The target is a sensory transduction regulator from Azospirillaceae.

Target sequence: MSRILLTALVAITLTGPARAQTADQPPDPGFSLEVRGGPTDIPPEQFRRDVLAALPPDLLDPARNFTRADGYQRDGRYRMVLLFHRGAEEVATGNLCTAAQAQTLPAPPAKLKDLRSTTHLVAAFCENNKPRASARDQTVGETGPQQASFRFLVADVAKQLFPSGFDVLPGVGAAAPVASP

Starting nanobody binder, numbered sequentially along its chain: QVQLVESGGGLVQPGGSLRLSCAASGFIGSLGAVAWFRQAPGKEREGVSWLLLIDGSTTYVDSVKDRFTISRHNANNTVYLQMNMLKPEDTAIYYCAARKSHHPTSYPERYQYWGQGTQVTVSS

Co-folded model of the target and the binder:
Amino acid sequence: MSRILLTALVAITLTGPARAQTADQPPDPGFSLEVRGGPTDIPPEQFRRDVLAALPPDLLDPARNFTRADGYQRDGRYRMVLLFHRGAEEVATGNLCTAAQAQTLPAPPAKLKDLRSTTHLVAAFCENNKPRASARDQTVGETGPQQASFRFLVADVAKQLFPSGFDVLPGVGAAAPVASP
Amino acid sequence: QVQLVESGGGLVQPGGSLRLSCAASGFIGSLGAVAWFRQAPGKEREGVSWLLLIDGSTTYVDSVKDRFTISRHNANNTVYLQMNMLKPEDTAIYYCAARKSHHPTSYPERYQYWGQGTQVTVSS
């Protein structure tokens, strides 16, 4: 397989290793969440938390996602990779699962008033290096974590990764990557 | 199901104005975003203006920015496109389109509902 030319940014994605820490721990969805290409004016850790907050609630609840399927293991094999970029055109990203960390794409010029302010989201749900599902979508106009279009973009892309519902491991029963309308 | 009907097109001189209307009917509670697309003769259909229904945010392509205004009137379920300072290059069939998702896209194939189109001609 052709290697992705993007320089890999090594991210140690930590699955919530400690259980019973405190009741304030965010829900554990049973996979690592890796977020790339966030806006330069938000610290990466904060942006990841903003993305986590935008995921569909059922996906954040282990009782309602694929973690209830037989054979699920919390050994770090499952990742959701979300890559954000801004611009009029979607940038080719290759296999998000094998380019362990895609490089942060250049931010578009400030004050864009046209399609160059479009936010693209490209996503994969990975088992190790294998993309079990892929999805992509966009929202025209400036968006950020405090805006409805951001929350719905993230939620819709997450739903596209799980076309058979959140309690089914993608790519097993449906065999259908879906481009949601 | 949702139905969209455009109106308000016509012939206008350069520098003139038109207001297009997109009346929505049917199960409109499912809609999240509305857009105006246009198609000039021999060209691909292109988006020009977008409205996100949940918060009213708007976006425009640069070529119409500050000349076109997209707006919504909730009482009659109508979205408008006010077009000012019209130029010959604005001549096209204008289409209203809507999608269920709550974020607008420039990709026409992502819109589930389309009107029939209304002709706008800007000519001396």

Every structure and every effect on binding described here comes from computation, not from experiment.

What consequence do I54L and S106A in the binder have for binding?

Prediction: Binding becomes weaker, and the starting design remains the incumbent. In CDR2, L54 rests against target F152 as isoleucine does. In CDR3, A106 keeps a backbone hydrogen bond to target Q138 but lacks the serine hydroxyl that also bonds there. Binder H103 loses its bond to that residue's backbone too, so looser anchoring may contribute.

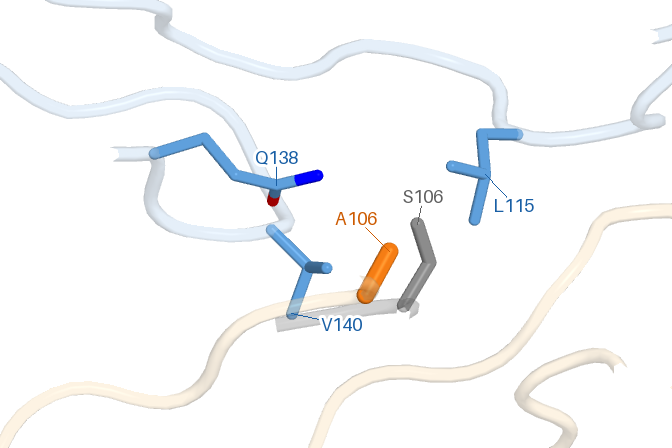
S106A near target L115, Q138 and V140, with the old side chain gray, the new one orange and target residues blue. Each close-up shows one of several predicted models, with close polar atoms joined by dashes; the description keeps to bonds found in a majority of the models.

What happens when the binder carries W50N and R99S?

Prediction: Binding probably deteriorates sharply, and no reliable bound arrangement emerges. In the incumbent, W50 of CDR2 covers target L115 and V140, while R99 of CDR3 only grazes target D137. Small, polar asparagine is plausibly a poor cover for that hydrophobic patch, though neither change is tested alone.

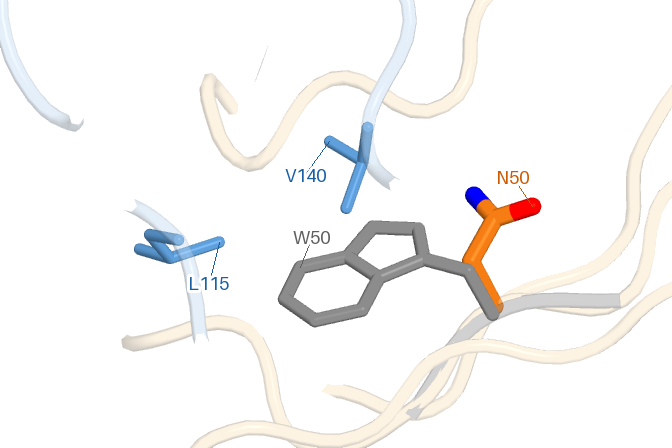
W50N, overlaid on the incumbent's pose, with target L115 and V140.

What happens to binding in the S101T, H102D variant?

Prediction: It likely falls steeply. In the incumbent's CDR3, S101 hydrogen-bonds to target D156 and H102 lies against target F152. The variant cannot be placed with confidence, but aspartate removes a ring and may bring an unwelcome negative charge near target D156.

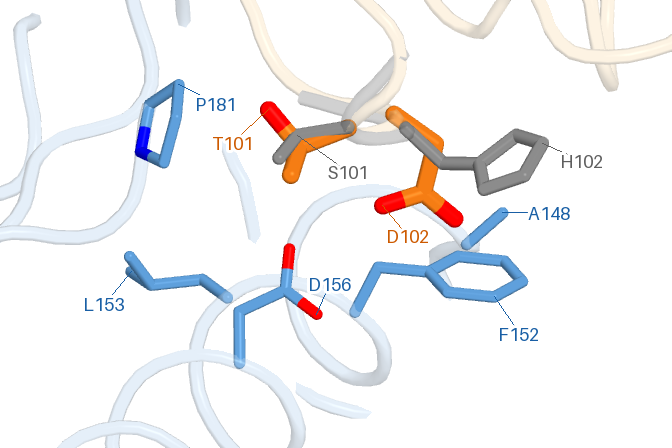
S101T and H102D, overlaid on the incumbent's pose, near target F152, L153 and D156.

Do P104E and Y107P together bring a gain in affinity?

Prediction: No, they greatly reduce it, leaving the binding geometry uncertain. Binder P104 nestles against target V140 and pairs with it backbone to backbone, while binder Y107 leans on target Q138. Removing one proline and adding another may reshape CDR3, and glutamate is an unlikely match for valine.

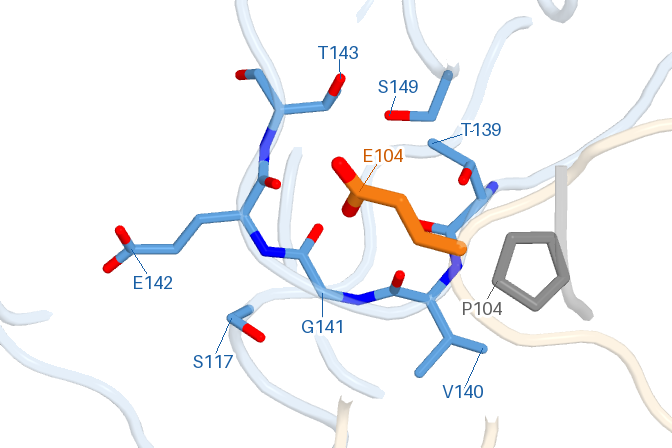
P104E, overlaid on the incumbent's pose, near target T139, V140 and G141.

Suppose the budget covers only designs expected to bind better. Does D55T with H103F qualify?

Prediction: It doesn't; binding drops far. In CDR2, T55 gives up a faint contact with target A148. In CDR3, H103 sits among target D137, T139, S149, F152 and L153, hydrogen-bonding to target D156 and the Q138 backbone. Phenylalanine occupies the same pocket without those bonds, and the binder shifts. The pocket seems to need polar atoms as well as a ring.

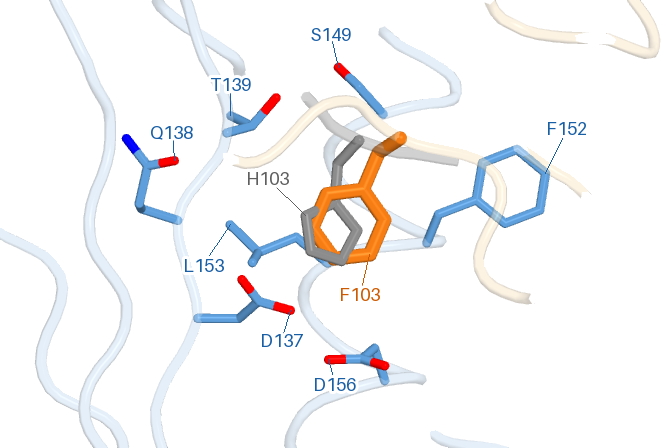
H103F among target Q138, T139, F152 and D156.

Would H102Y and T105L compromise the binder's hold on the target?

Prediction: Yes, likely severely. In the incumbent's CDR3, H102 touches target F152 and T105 hydrogen-bonds to target Q138. Leucine has no hydroxyl to offer, and tyrosine may be too bulky, but without a trustworthy model of the complex both explanations are tentative.

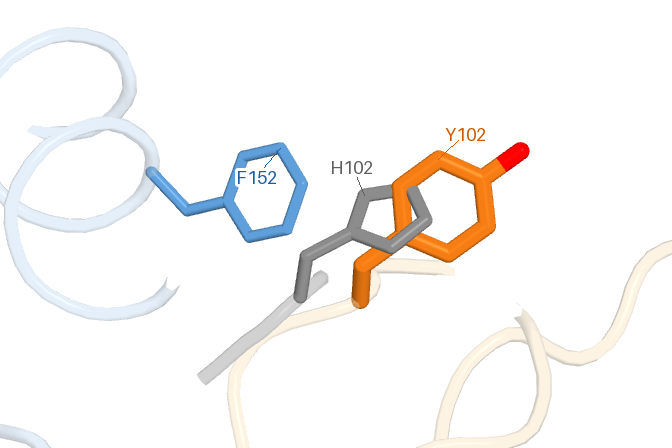
H102Y beside target F152.

What do H103L and R110S mean for binding?

Prediction: It becomes much weaker, with no dependable placement on the target. Leucine cannot supply the side-chain hydrogen bonds of binder H103. Further along CDR3, short, neutral serine replaces an arginine that forms a salt bridge with target D137 and bonds to the target R136 backbone. Either loss could be responsible.

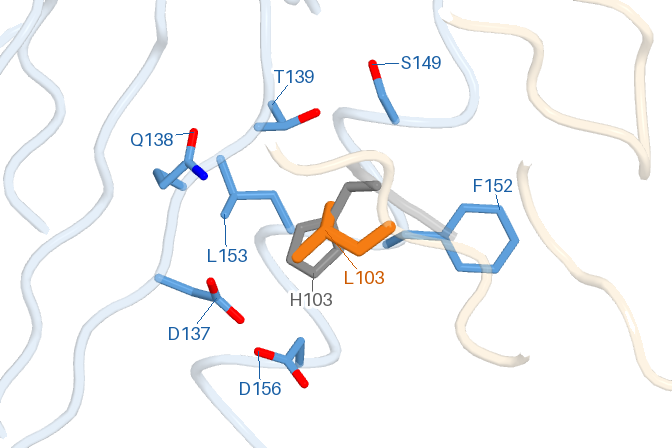
H103L among target D137, Q138, F152 and D156.

How does binding respond when the binder carries Y107L and R110K?

Prediction: It probably deteriorates, so the starting design is still the incumbent. Binder L107 keeps tyrosine's contact with target Q138 and adds target R136 and D137. Binder K110 retains the bond to the target R136 backbone and gains one to target Q160, but the salt bridge to target D137 disappears as the binder shifts. Positive charge alone may not replace arginine's broad, forked tip.

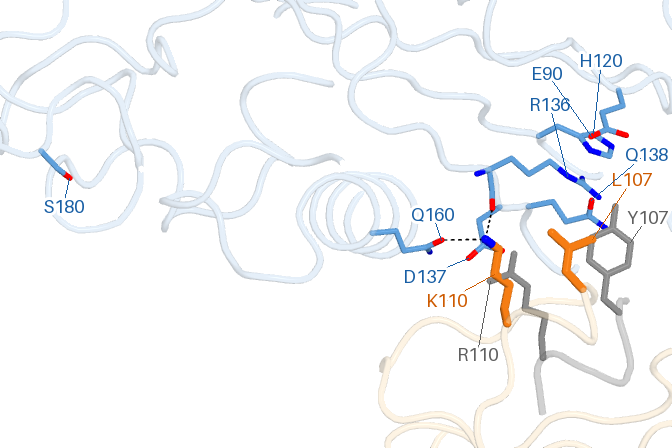
Y107L and R110K near target R136, D137, Q138 and Q160.

What happens to binding in the I28T, S101P variant?

Prediction: It likely goes up, and this design becomes the incumbent. Position 28, in CDR1, has no lasting target contact before or after. Binder P101 trades serine's hydrogen bond with target D156 for contact with target F152, while binder H102 moves from F152 to D156. Binder L52 also reaches target A148, although binder I54 leaves target F152. Proline may steady a useful loop shape, but its effect cannot be separated from that of I28T.

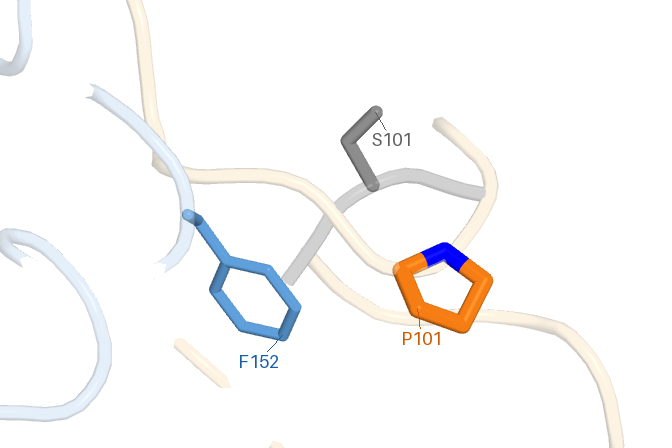
S101P beside target F152, with the earlier binder overlaid on the new pose.

Is L52F with P101N a gain-of-affinity pair?

Prediction: No, affinity is essentially unchanged, and the incumbent stays. In CDR2, F52 meets target A148, S149 and F152 just as leucine does. Binder N101 only brushes target F152, and binder H102 lets go of target D156. Proline may therefore be dispensable, unless the changes offset each other.

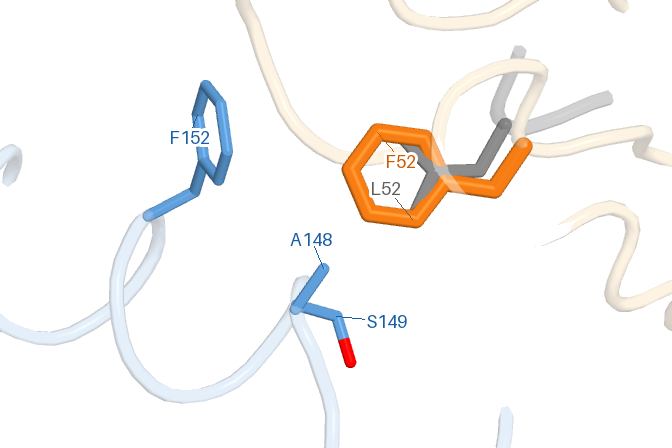
L52F beside target A148, S149 and F152.

If only predicted improvements merit the expense, does H103V with Y107H qualify?

Prediction: It doesn't; binding falls a long way. Binder V103 still touches target T139, S149 and F152, but loses histidine's hydrogen bonds, which in this incumbent go to target D137 and the Q138 backbone. Binder H107 bonds to target Q138 in place of tyrosine's bond to target E90, and binder R110 loses its salt bridge. An underfilled pocket with unmet polar partners is a plausible cause.

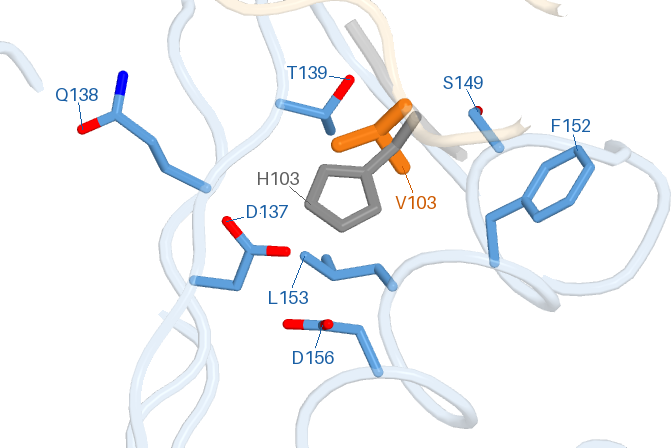
H103V among target D137, Q138, T139 and F152.

Would L52M and H103R loosen the binder's hold?

Prediction: Yes, probably drastically, and no convincing complex results. Flexible methionine replaces a leucine lying against target A148, S149 and F152. Arginine might seem suited to the acidic target D137 and D156, but it may be too long for the pocket that histidine fills.

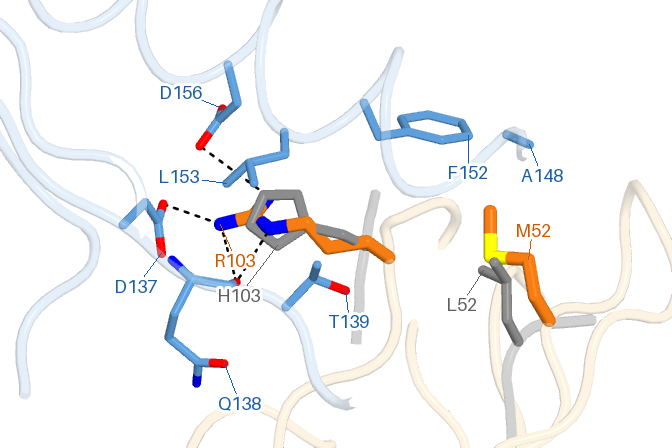
L52M and H103R near target D137, A148, F152 and D156.

What consequence do L52V and S106A have for binding?

Prediction: Binding becomes stronger, and both changes join the incumbent. The shorter binder V52 withdraws from target S149 and F152 and scarcely reaches A148, whose backbone now bonds to binder D55. Binder A106 gives up the hydrogen bond to target Q138 and, with binder Y107 and P108, settles against target K111. Smaller side chains may let the loops seat differently. S106A also appears in an earlier losing design, so its value may depend on the surrounding changes, or L52V may drive the gain.

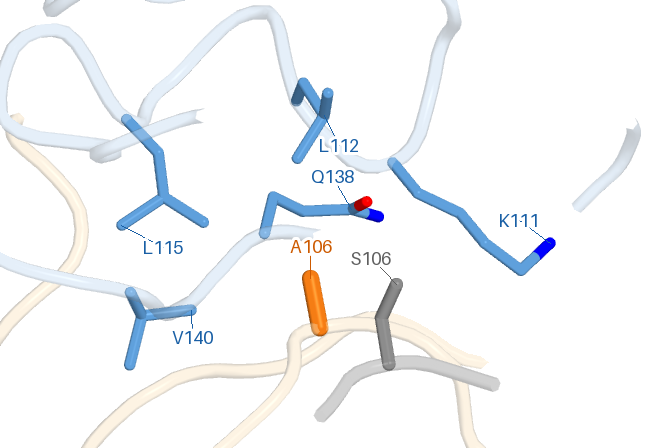
S106A near target K111, L115 and Q138.

What happens when the binder also carries A33V and I54L?

Prediction: Binding probably improves, giving a new incumbent. Binder L54 rests on target A148, which isoleucine only skims, and framework D62 gains a bond to the target R116 backbone. Binder Y107 leaves target Q138, and binder P108 leaves target K111. Position 33, in CDR1, makes no persistent target contact, so any contribution is presumably indirect. I54L faces target F152 in its earlier, losing appearance, and its new surroundings may suit leucine better.

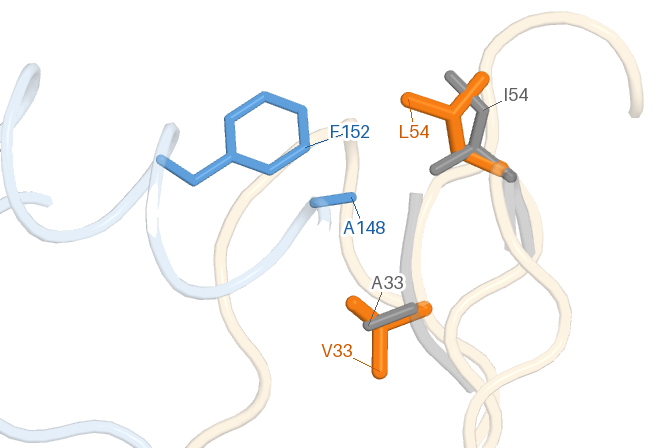
A33V and I54L with target A148 and F152.

On a budget reserved for expected gains, does T105V with R110K qualify?

Prediction: It doesn't; binding goes down, and the incumbent stands. Binder position 105 stays at the fringe of target V140, with valine also grazing target Q138. Binder K110 loses the salt bridge to target D137 and finds no stable partner, again suggesting a preference for arginine. Binder W50 also parts from target L115, and framework hydrogen bonds to target K111 and R116 disappear.

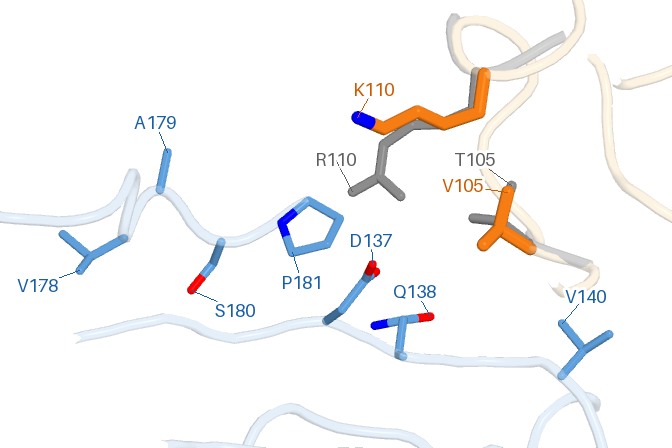
T105V and R110K near target D137, Q138 and V140.

The best design overall carries I28T, A33V, L52V, I54L, S101P and S106A, and is predicted to bind far better than the starting nanobody.

Final sequence: QVQLVESGGGLVQPGGSLRLSCAASGFTGSLGVVAWFRQAPGKEREGVSWLVLLDGSTTYVDSVKDRFTISRHNANNTVYLQMNMLKPEDTAIYYCAARKPHHPTAYPERYQYWGQGTQVTVSS

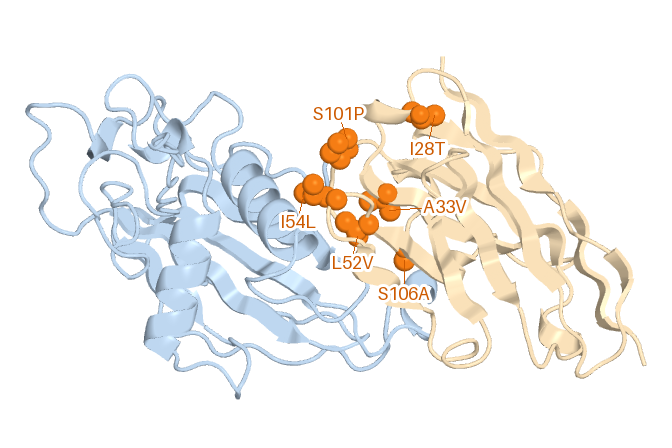
The final complex, with the target pale blue, the binder pale orange and side chains that differ from the start as orange spheres.

The predictions favor a binder centered on CDR3. Histidine at 103 fills the pocket lined by target T139, S149, L153 and D156 while bonding to target D137 and the Q138 backbone. Proline at 104 pairs with target V140, and arginine at 110 bridges to target D137. Around them, binder P101 meets target F152, binder H102 meets target D156, and the binder's small A106 and aromatic Y107 lie against target K111.

In CDR2, they favor a large hydrophobic W50 over target L115 and V140, a compact V52, and L54 and D55 beside target A148. The framework adds complementary charges, with binder E44 facing target K111 and binder D62 facing target R116.

The predictions argue against hydrophobic residues or arginine at binder position 103, lysine or serine at 110, acidic residues at 102 or 104, and a small polar residue at 50. Because every design combines changes, these preferences are inferences, best supported at 103 and 110, where different replacements repeatedly accompany weaker predicted binding.